# Refining a minibinder against a bacterial glycogen-binding domain

Target, a bacterial protein containing an AMP-activated protein kinase glycogen-binding domain: MAETPQKPKKVRFEYPVPAGEVLLVGDFTQWESVVIKLKRGRKTAWQVDVSLSPGRYEYRFIVDGTWTDDPACDSRSPNEFGGVNCVRVVT

Starting binder, 87 residues: GEYVRLSPARTIEIRAAAVRQRGVKAEAPLEALEAFARSESPSEQSREEVLRRAEEIRRSIRRHGSPEFAERIYNNLREAIEEAFSR

The binder's N-terminal loop runs along target S33 to K37, making backbone hydrogen bonds there and to target D49. Binder helix 1 crosses target I62 and W67, while helix 4 rests against target F81. The target's E21, E32, R60 and E80 put charge around this site.

Structures and outcomes here are all computed: a prediction, not an experiment, decides each comparison. Each candidate adds mutations to the incumbent, the best binder so far.

## Helix 1 and the N-terminal loop

We begin with R15N/V24I. Binder R15, in helix 1, hydrogen-bonds to the backbone of target W31 and E32; V24, in the following loop, has no stable contact. The candidate comes out far behind in the prediction, with no reliable pose. Asparagine may lack arginine's reach here, but the two mutations cannot be separated.

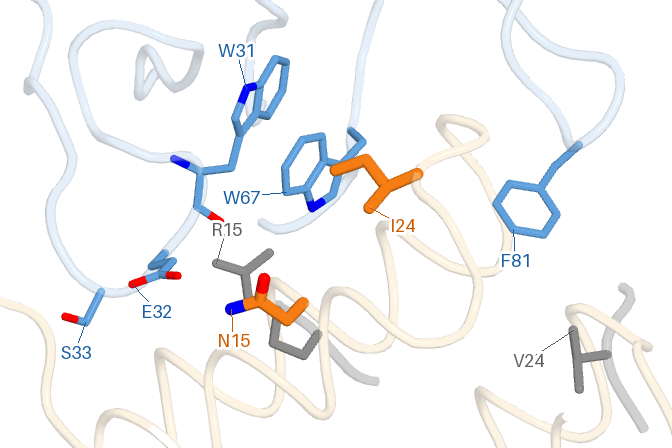
R15N/V24I near target W31, E32, S33, W67 and F81, with old side chains gray, new ones orange and target residues blue. In every panel, a dashed line is a polar contact in that particular model; the text goes by what most predictions agree on, which may be fewer bonds.

E2S/V4E changes the N-terminal loop, where E2 grazes target V35 to K37, and V4 pairs its backbone with target V35 and leans on K37. The result is a large predicted loss, and the binder is not confidently placed. Glutamate might seem suited to a neighbouring lysine, but valine's β-branching may matter more by keeping this segment extended.

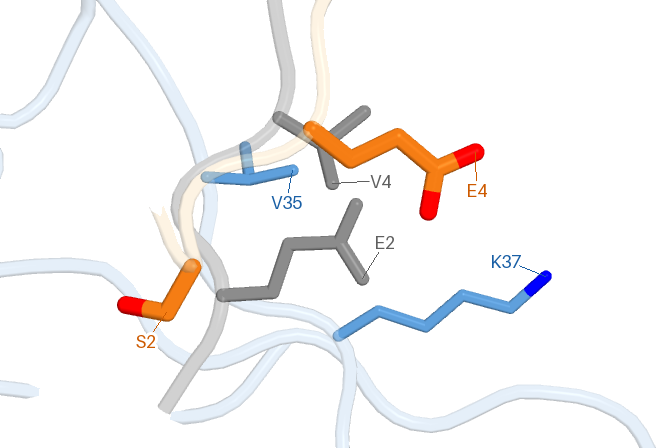
E2S/V4E beside target V35 and K37.

## The aromatic contacts at F81 and W67

In helix 4, E68R/F69H replaces a glutamate close to the like-charged target E80 and a phenylalanine lying against target F81. The pair is predicted to be harmless, with no real gain, and is not kept. H69 still meets F81, R68 finds no lasting partner, and binder R15 loses its bond to target E32. Removing the repulsion brings no evident net benefit.

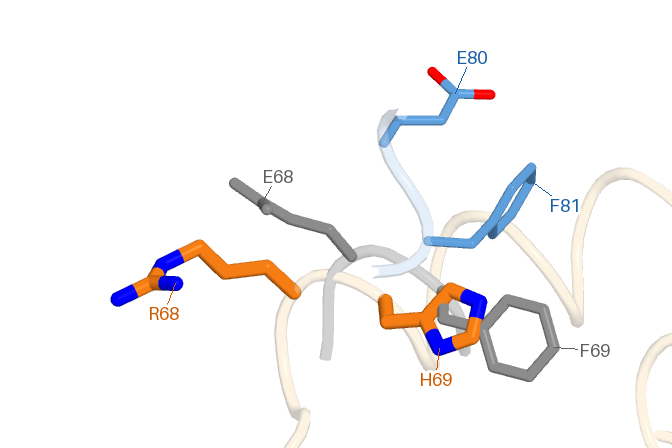
E68R/F69H near target E80 and F81, with the old binder laid onto the new pose.

V4K/F69Y alters both the valine beside target V35 and K37 and the ring against target F81. This is predicted to be very harmful, and no trustworthy pose emerges. Lysine would face a like charge in K37, making it a plausible culprit, though the tyrosine's hydroxyl could contribute.

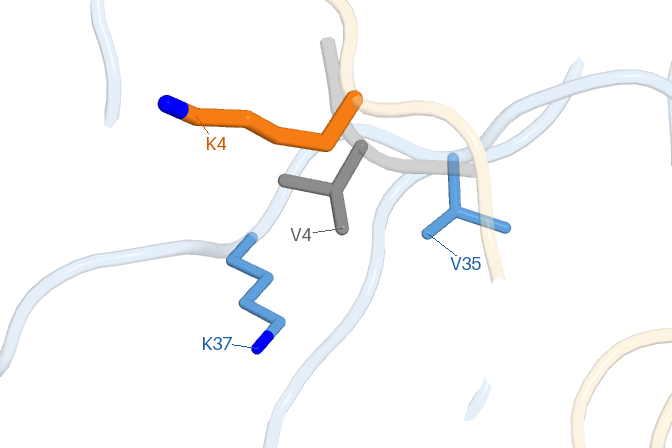
V4K beside target V35 and K37.

Next comes A18D/R72A. Binder A18 sits against target W67 from helix 1, and R72 against target F81 from helix 4. The candidate falls far behind in the prediction and has no dependable pose. Pressing a carboxylate onto tryptophan is probably costly, and alanine would also remove much of the cover on F81.

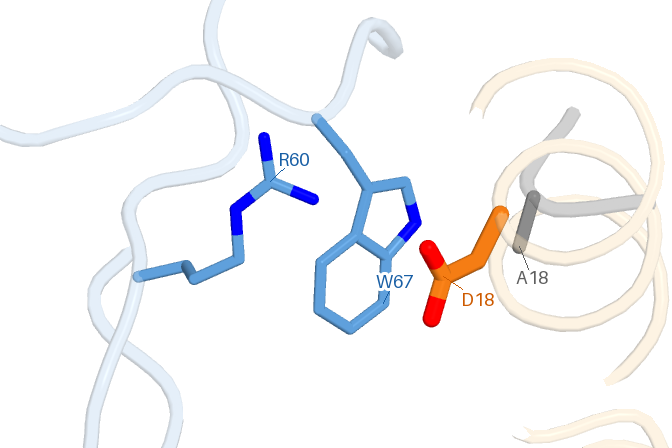
A18D near target R60 and W67.

## The surface around V35 and I62

In L6I/F36Y, binder L6 pairs its backbone with target S33 and touches V35, while F36, in helix 2, has no consistent target contact. Conservative as both look, they give a large predicted loss and an uncertain pose. Branching could disturb the loop's fit, or the hydroxyl the binder's own packing; the contacts do not say.

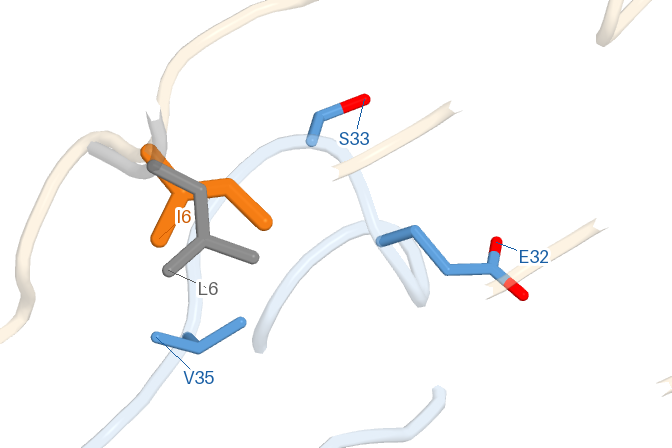
L6I near target E32, S33 and V35.

I14V/E68K shortens a helix 1 residue that contacts target I62 and W67 and hydrogen-bonds to the latter through its backbone. It also reverses the charge near target E80. The prediction puts it far behind, without a convincing pose. Since a positive residue at 68 was tolerated earlier, I suspect valine, which fills less space and suits a helix less well.

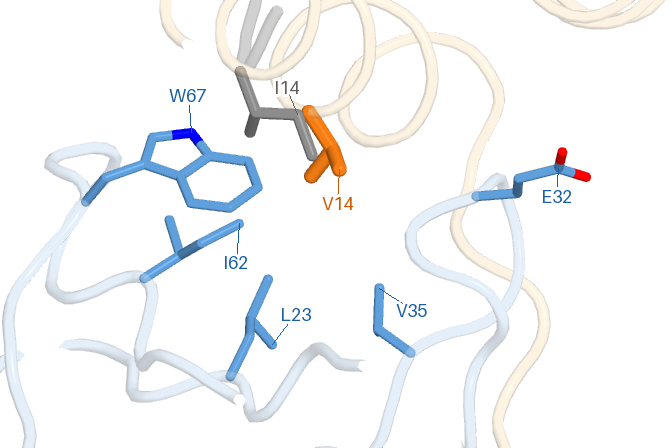
I14V among target L23, E32, V35, I62 and W67.

R10M/N76D changes the helix 1 arginine that forms a salt bridge with target E21, and a helix 4 asparagine that brushes target W31. A large predicted loss follows, with the pose unresolved. Methionine cannot make the salt bridge, and aspartate may be unwelcome near the acidic target E32.

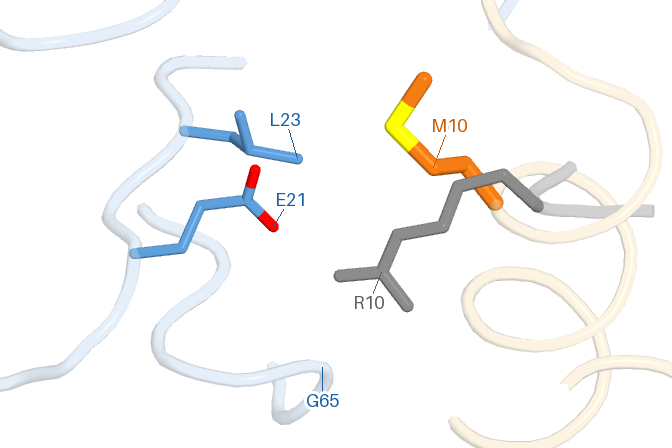
R10M near target E21, L23 and G65.

V4E/R59N revisits the valine alongside target V35 and K37, this time with a helix 3 arginine that has no regular target contact. It comes out behind in the prediction, again without a secure pose. Every candidate with a charge at position 4 has lost, which suggests a preference for valine, although each carried a second mutation.

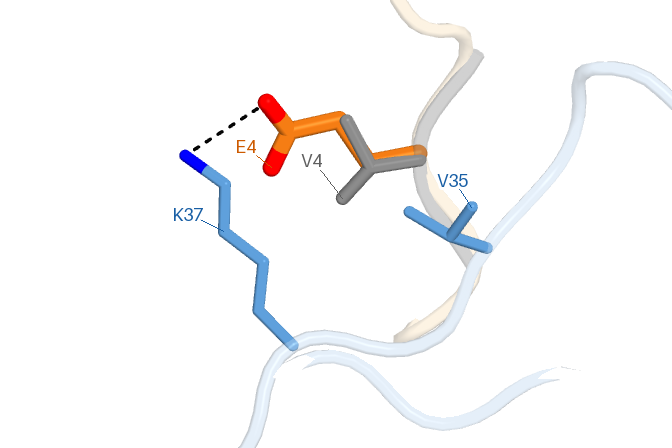
V4E beside target V35 and K37.

## The polar rim at E32 and R60

R15N/S66G replaces the arginine bonded to the backbone of target W31 and E32, plus a loop serine that skims target F81. This is a large predicted gain, and the candidate becomes the incumbent. N15 keeps the E32 backbone bond and packs against that residue. Binder Y3 now reaches target F28, A18 reaches E32 and H64 reaches F81, while binder E68 no longer sits close to target E80.

The shorter side chain may let helix 1 settle closer, and glycine may ease the turn before helix 4. R15N was also in the first, losing candidate, so its effect appears to depend on its company.

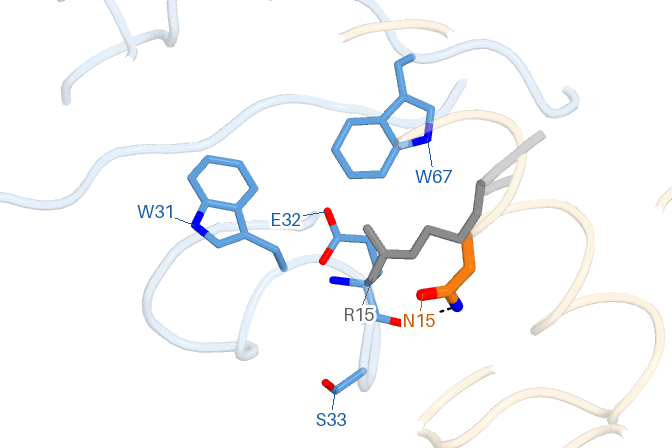
R15N near target W31, E32, S33 and W67.

On this new background comes Q21D/E79R. Binder Q21, in helix 1, hydrogen-bonds to target R60 and lies against W67; E79, in helix 4, has no persistent contact. The pair is predicted to be helpful and is carried forward. D21 forms a salt bridge with R60 and still touches W67, whereas R79 only grazes target S33. Binder R22 gains W67 but comes near the like-charged R60, and V24 gains target F81. The salt bridge is the likeliest explanation, though it is not isolated.

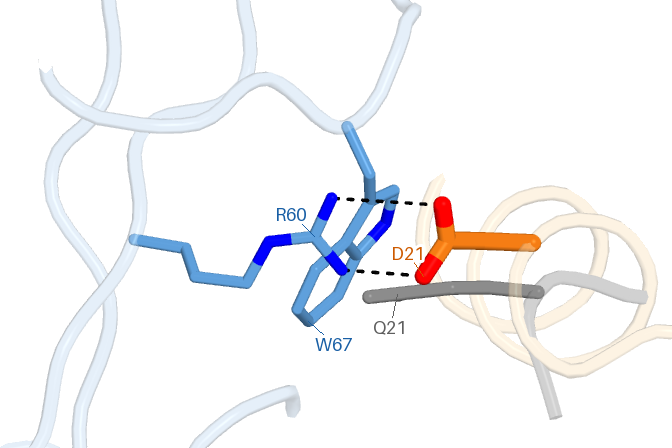
Q21D beside target R60 and W67.

## The N-terminus and the face of helix 1

G1F/R10H changes the terminal glycine, whose backbone bonds to target D49, and the arginine paired with target E21. It lands far behind in the prediction, with no credible pose. Histidine is shorter than arginine and mostly neutral, a poor partner for E21, and a ring may crowd the terminus.

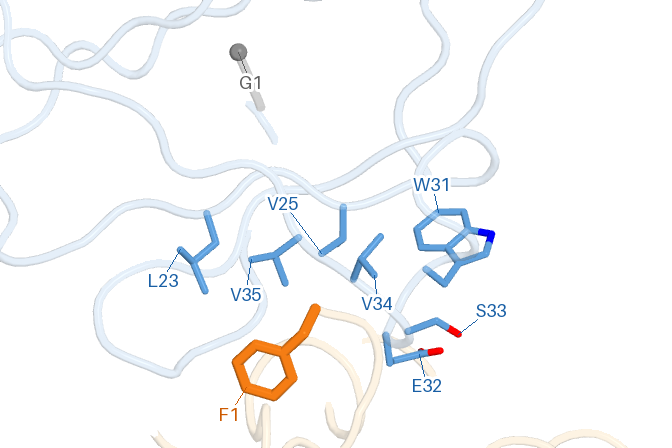
G1F with target L23, V25 and W31 to V35, the variant laid onto the earlier design's pose.

With A18Y/I73T, the alanine now lying against target E32 and W67 grows, and a helix 4 isoleucine against E32 turns polar. The predicted loss is large, and the binder's placement is uncertain. Tyrosine probably needs more room than alanine's niche offers, while threonine would give up packing.

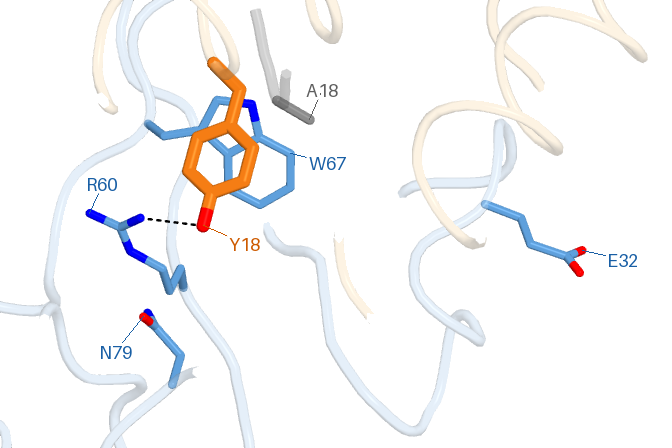
A18Y near target E32, R60, W67 and N79.

R10S/D21S targets the binder's salt bridges to target E21 and R60, along with the contact between D21 and target W67. It is predicted to be very harmful. Neither serine holds a contact, binder Y3 leaves target F28, and binder R22 loses a salt bridge to target E32. Serine is presumably too short, as well as uncharged, for either job.

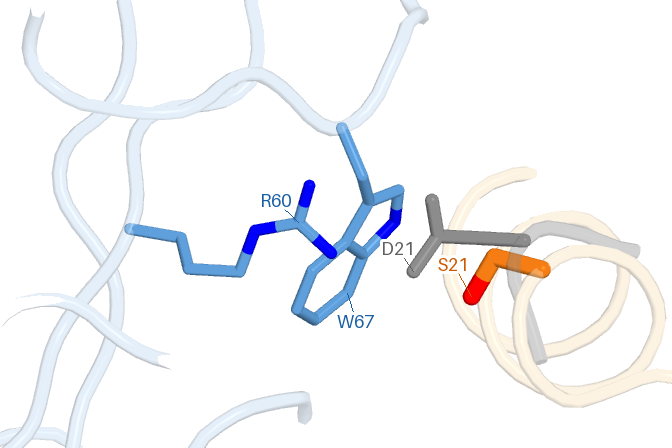
D21S near target R60 and W67.

A18F/R22M again enlarges the alanine against target E32 and W67. It also replaces R22, which bridges to E32, lies on target W67 and F81, and sits near R60. This candidate comes out far behind in the prediction. F18 retains alanine's partners, but M22 keeps only F81. Binder L6 and I14 pick up target S33 and W67 respectively, while Y3 loses F28 and N76 loses S33. The lost salt bridge and a fit shifted by the ring may both outweigh relief from the R60 repulsion.

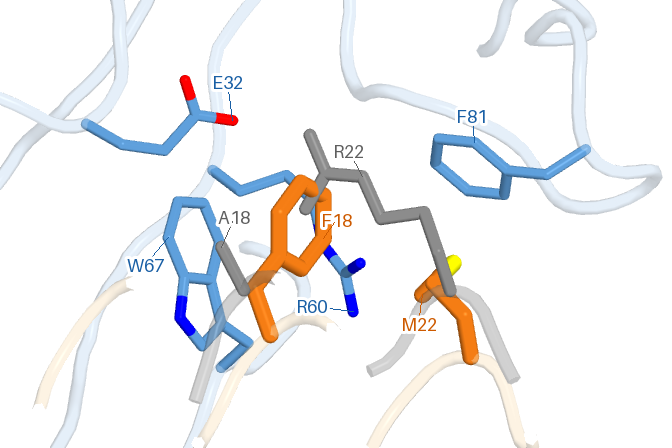
A18F/R22M among target E32, R60, W67 and F81.

## The binder's loops and their neighbours

Y3D/R5L changes the tyrosine spread across target F28, T29, V34 and I36, and an arginine that only brushes target S33 and V34. It is a predicted loss. D3 keeps just V34, L5 has no stable partner, and binder I61 slips off target F81. A small carboxylate is probably a poor substitute for a ring on this largely nonpolar patch.

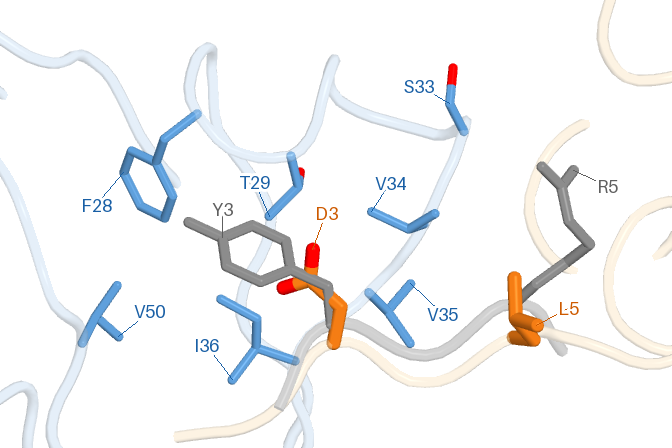
Y3D/R5L near target F28, T29, S33 to I36 and V50.

V24I/R59E enlarges the loop valine that now touches target F81 and reverses the charge of a helix 3 residue with no steady contact. The candidate comes out ahead in the prediction and becomes the incumbent. I24 stays on F81, E59 still has no partner, and binder R22 loses target W67. The contacts do not explain the gain, though isoleucine may cover F81 better. V24I was also in the first candidate, made when position 24 had no such contact.

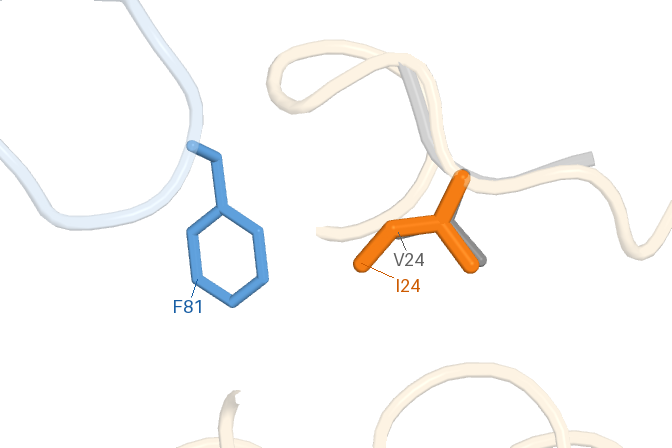
V24I beside target F81.

E2D/D21Q shortens the glutamate grazing target V35 to K37 and restores glutamine where D21 bridges to target R60 and touches W67. A large predicted loss results. D2 gains a salt bridge to target K39, and Q21 hydrogen-bonds to R60 and the W67 backbone while still packing on W67. Binder R22 moves away from R60, and H64 loses target F81. These new bonds apparently do not replace the charge pair with R60.

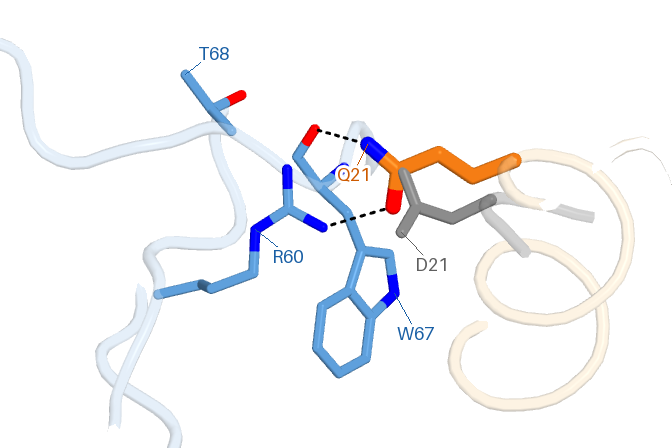
D21Q near target R60, W67 and T68.

## What the target wants

The best design carries R15N/Q21D/V24I/R59E/S66G/E79R and comes out far ahead of the start, with a confidently predicted interface.

Final binder: GEYVRLSPARTIEINAAAVRDRGIKAEAPLEALEAFARSESPSEQSREEVLRRAEEIRESIRRHGGPEFAERIYNNLRRAIEEAFSR

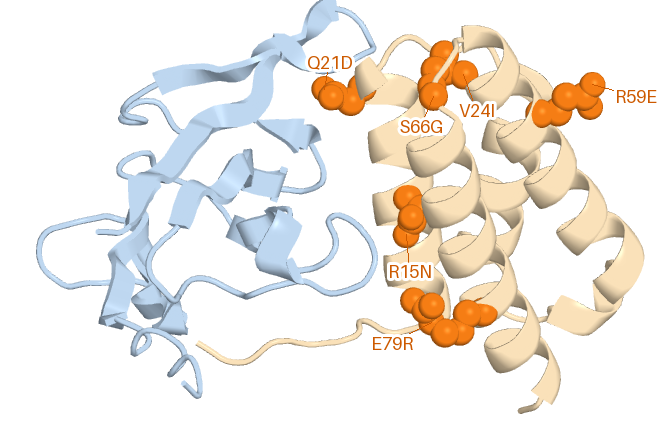
The final complex, target pale blue and binder pale orange, with side chains that differ from the start as orange spheres.

Because mutations came in pairs, each preference is an inference. The predictions favor an N-terminal loop that keeps its backbone bonds to target V35 and D49, with aromatic Y3 on the F28 to I36 patch, uncharged V4, and L6 against V35.

Along helix 1, they favor I14 against target I62, a compact polar N15 at target E32 (alongside G66), and a small A18 against W67. Complementary charges surround these: binder R10 with target E21, D21 with R60, and R22 with E32. In the final model, binder R72 also bridges to E32, I73 packs against it, and N76 bonds to target S33. Target F81 is covered by binder R22, I24, H64 and F69, with histidine tolerated at 69.

The predictions argue against charge at binder positions 3, 4 and 18, bulk at 18, a shorter side chain at 14, and giving up the salt bridges from 10, 21 and 22. Candidates that remove a nearby like charge show no predicted gain from that alone.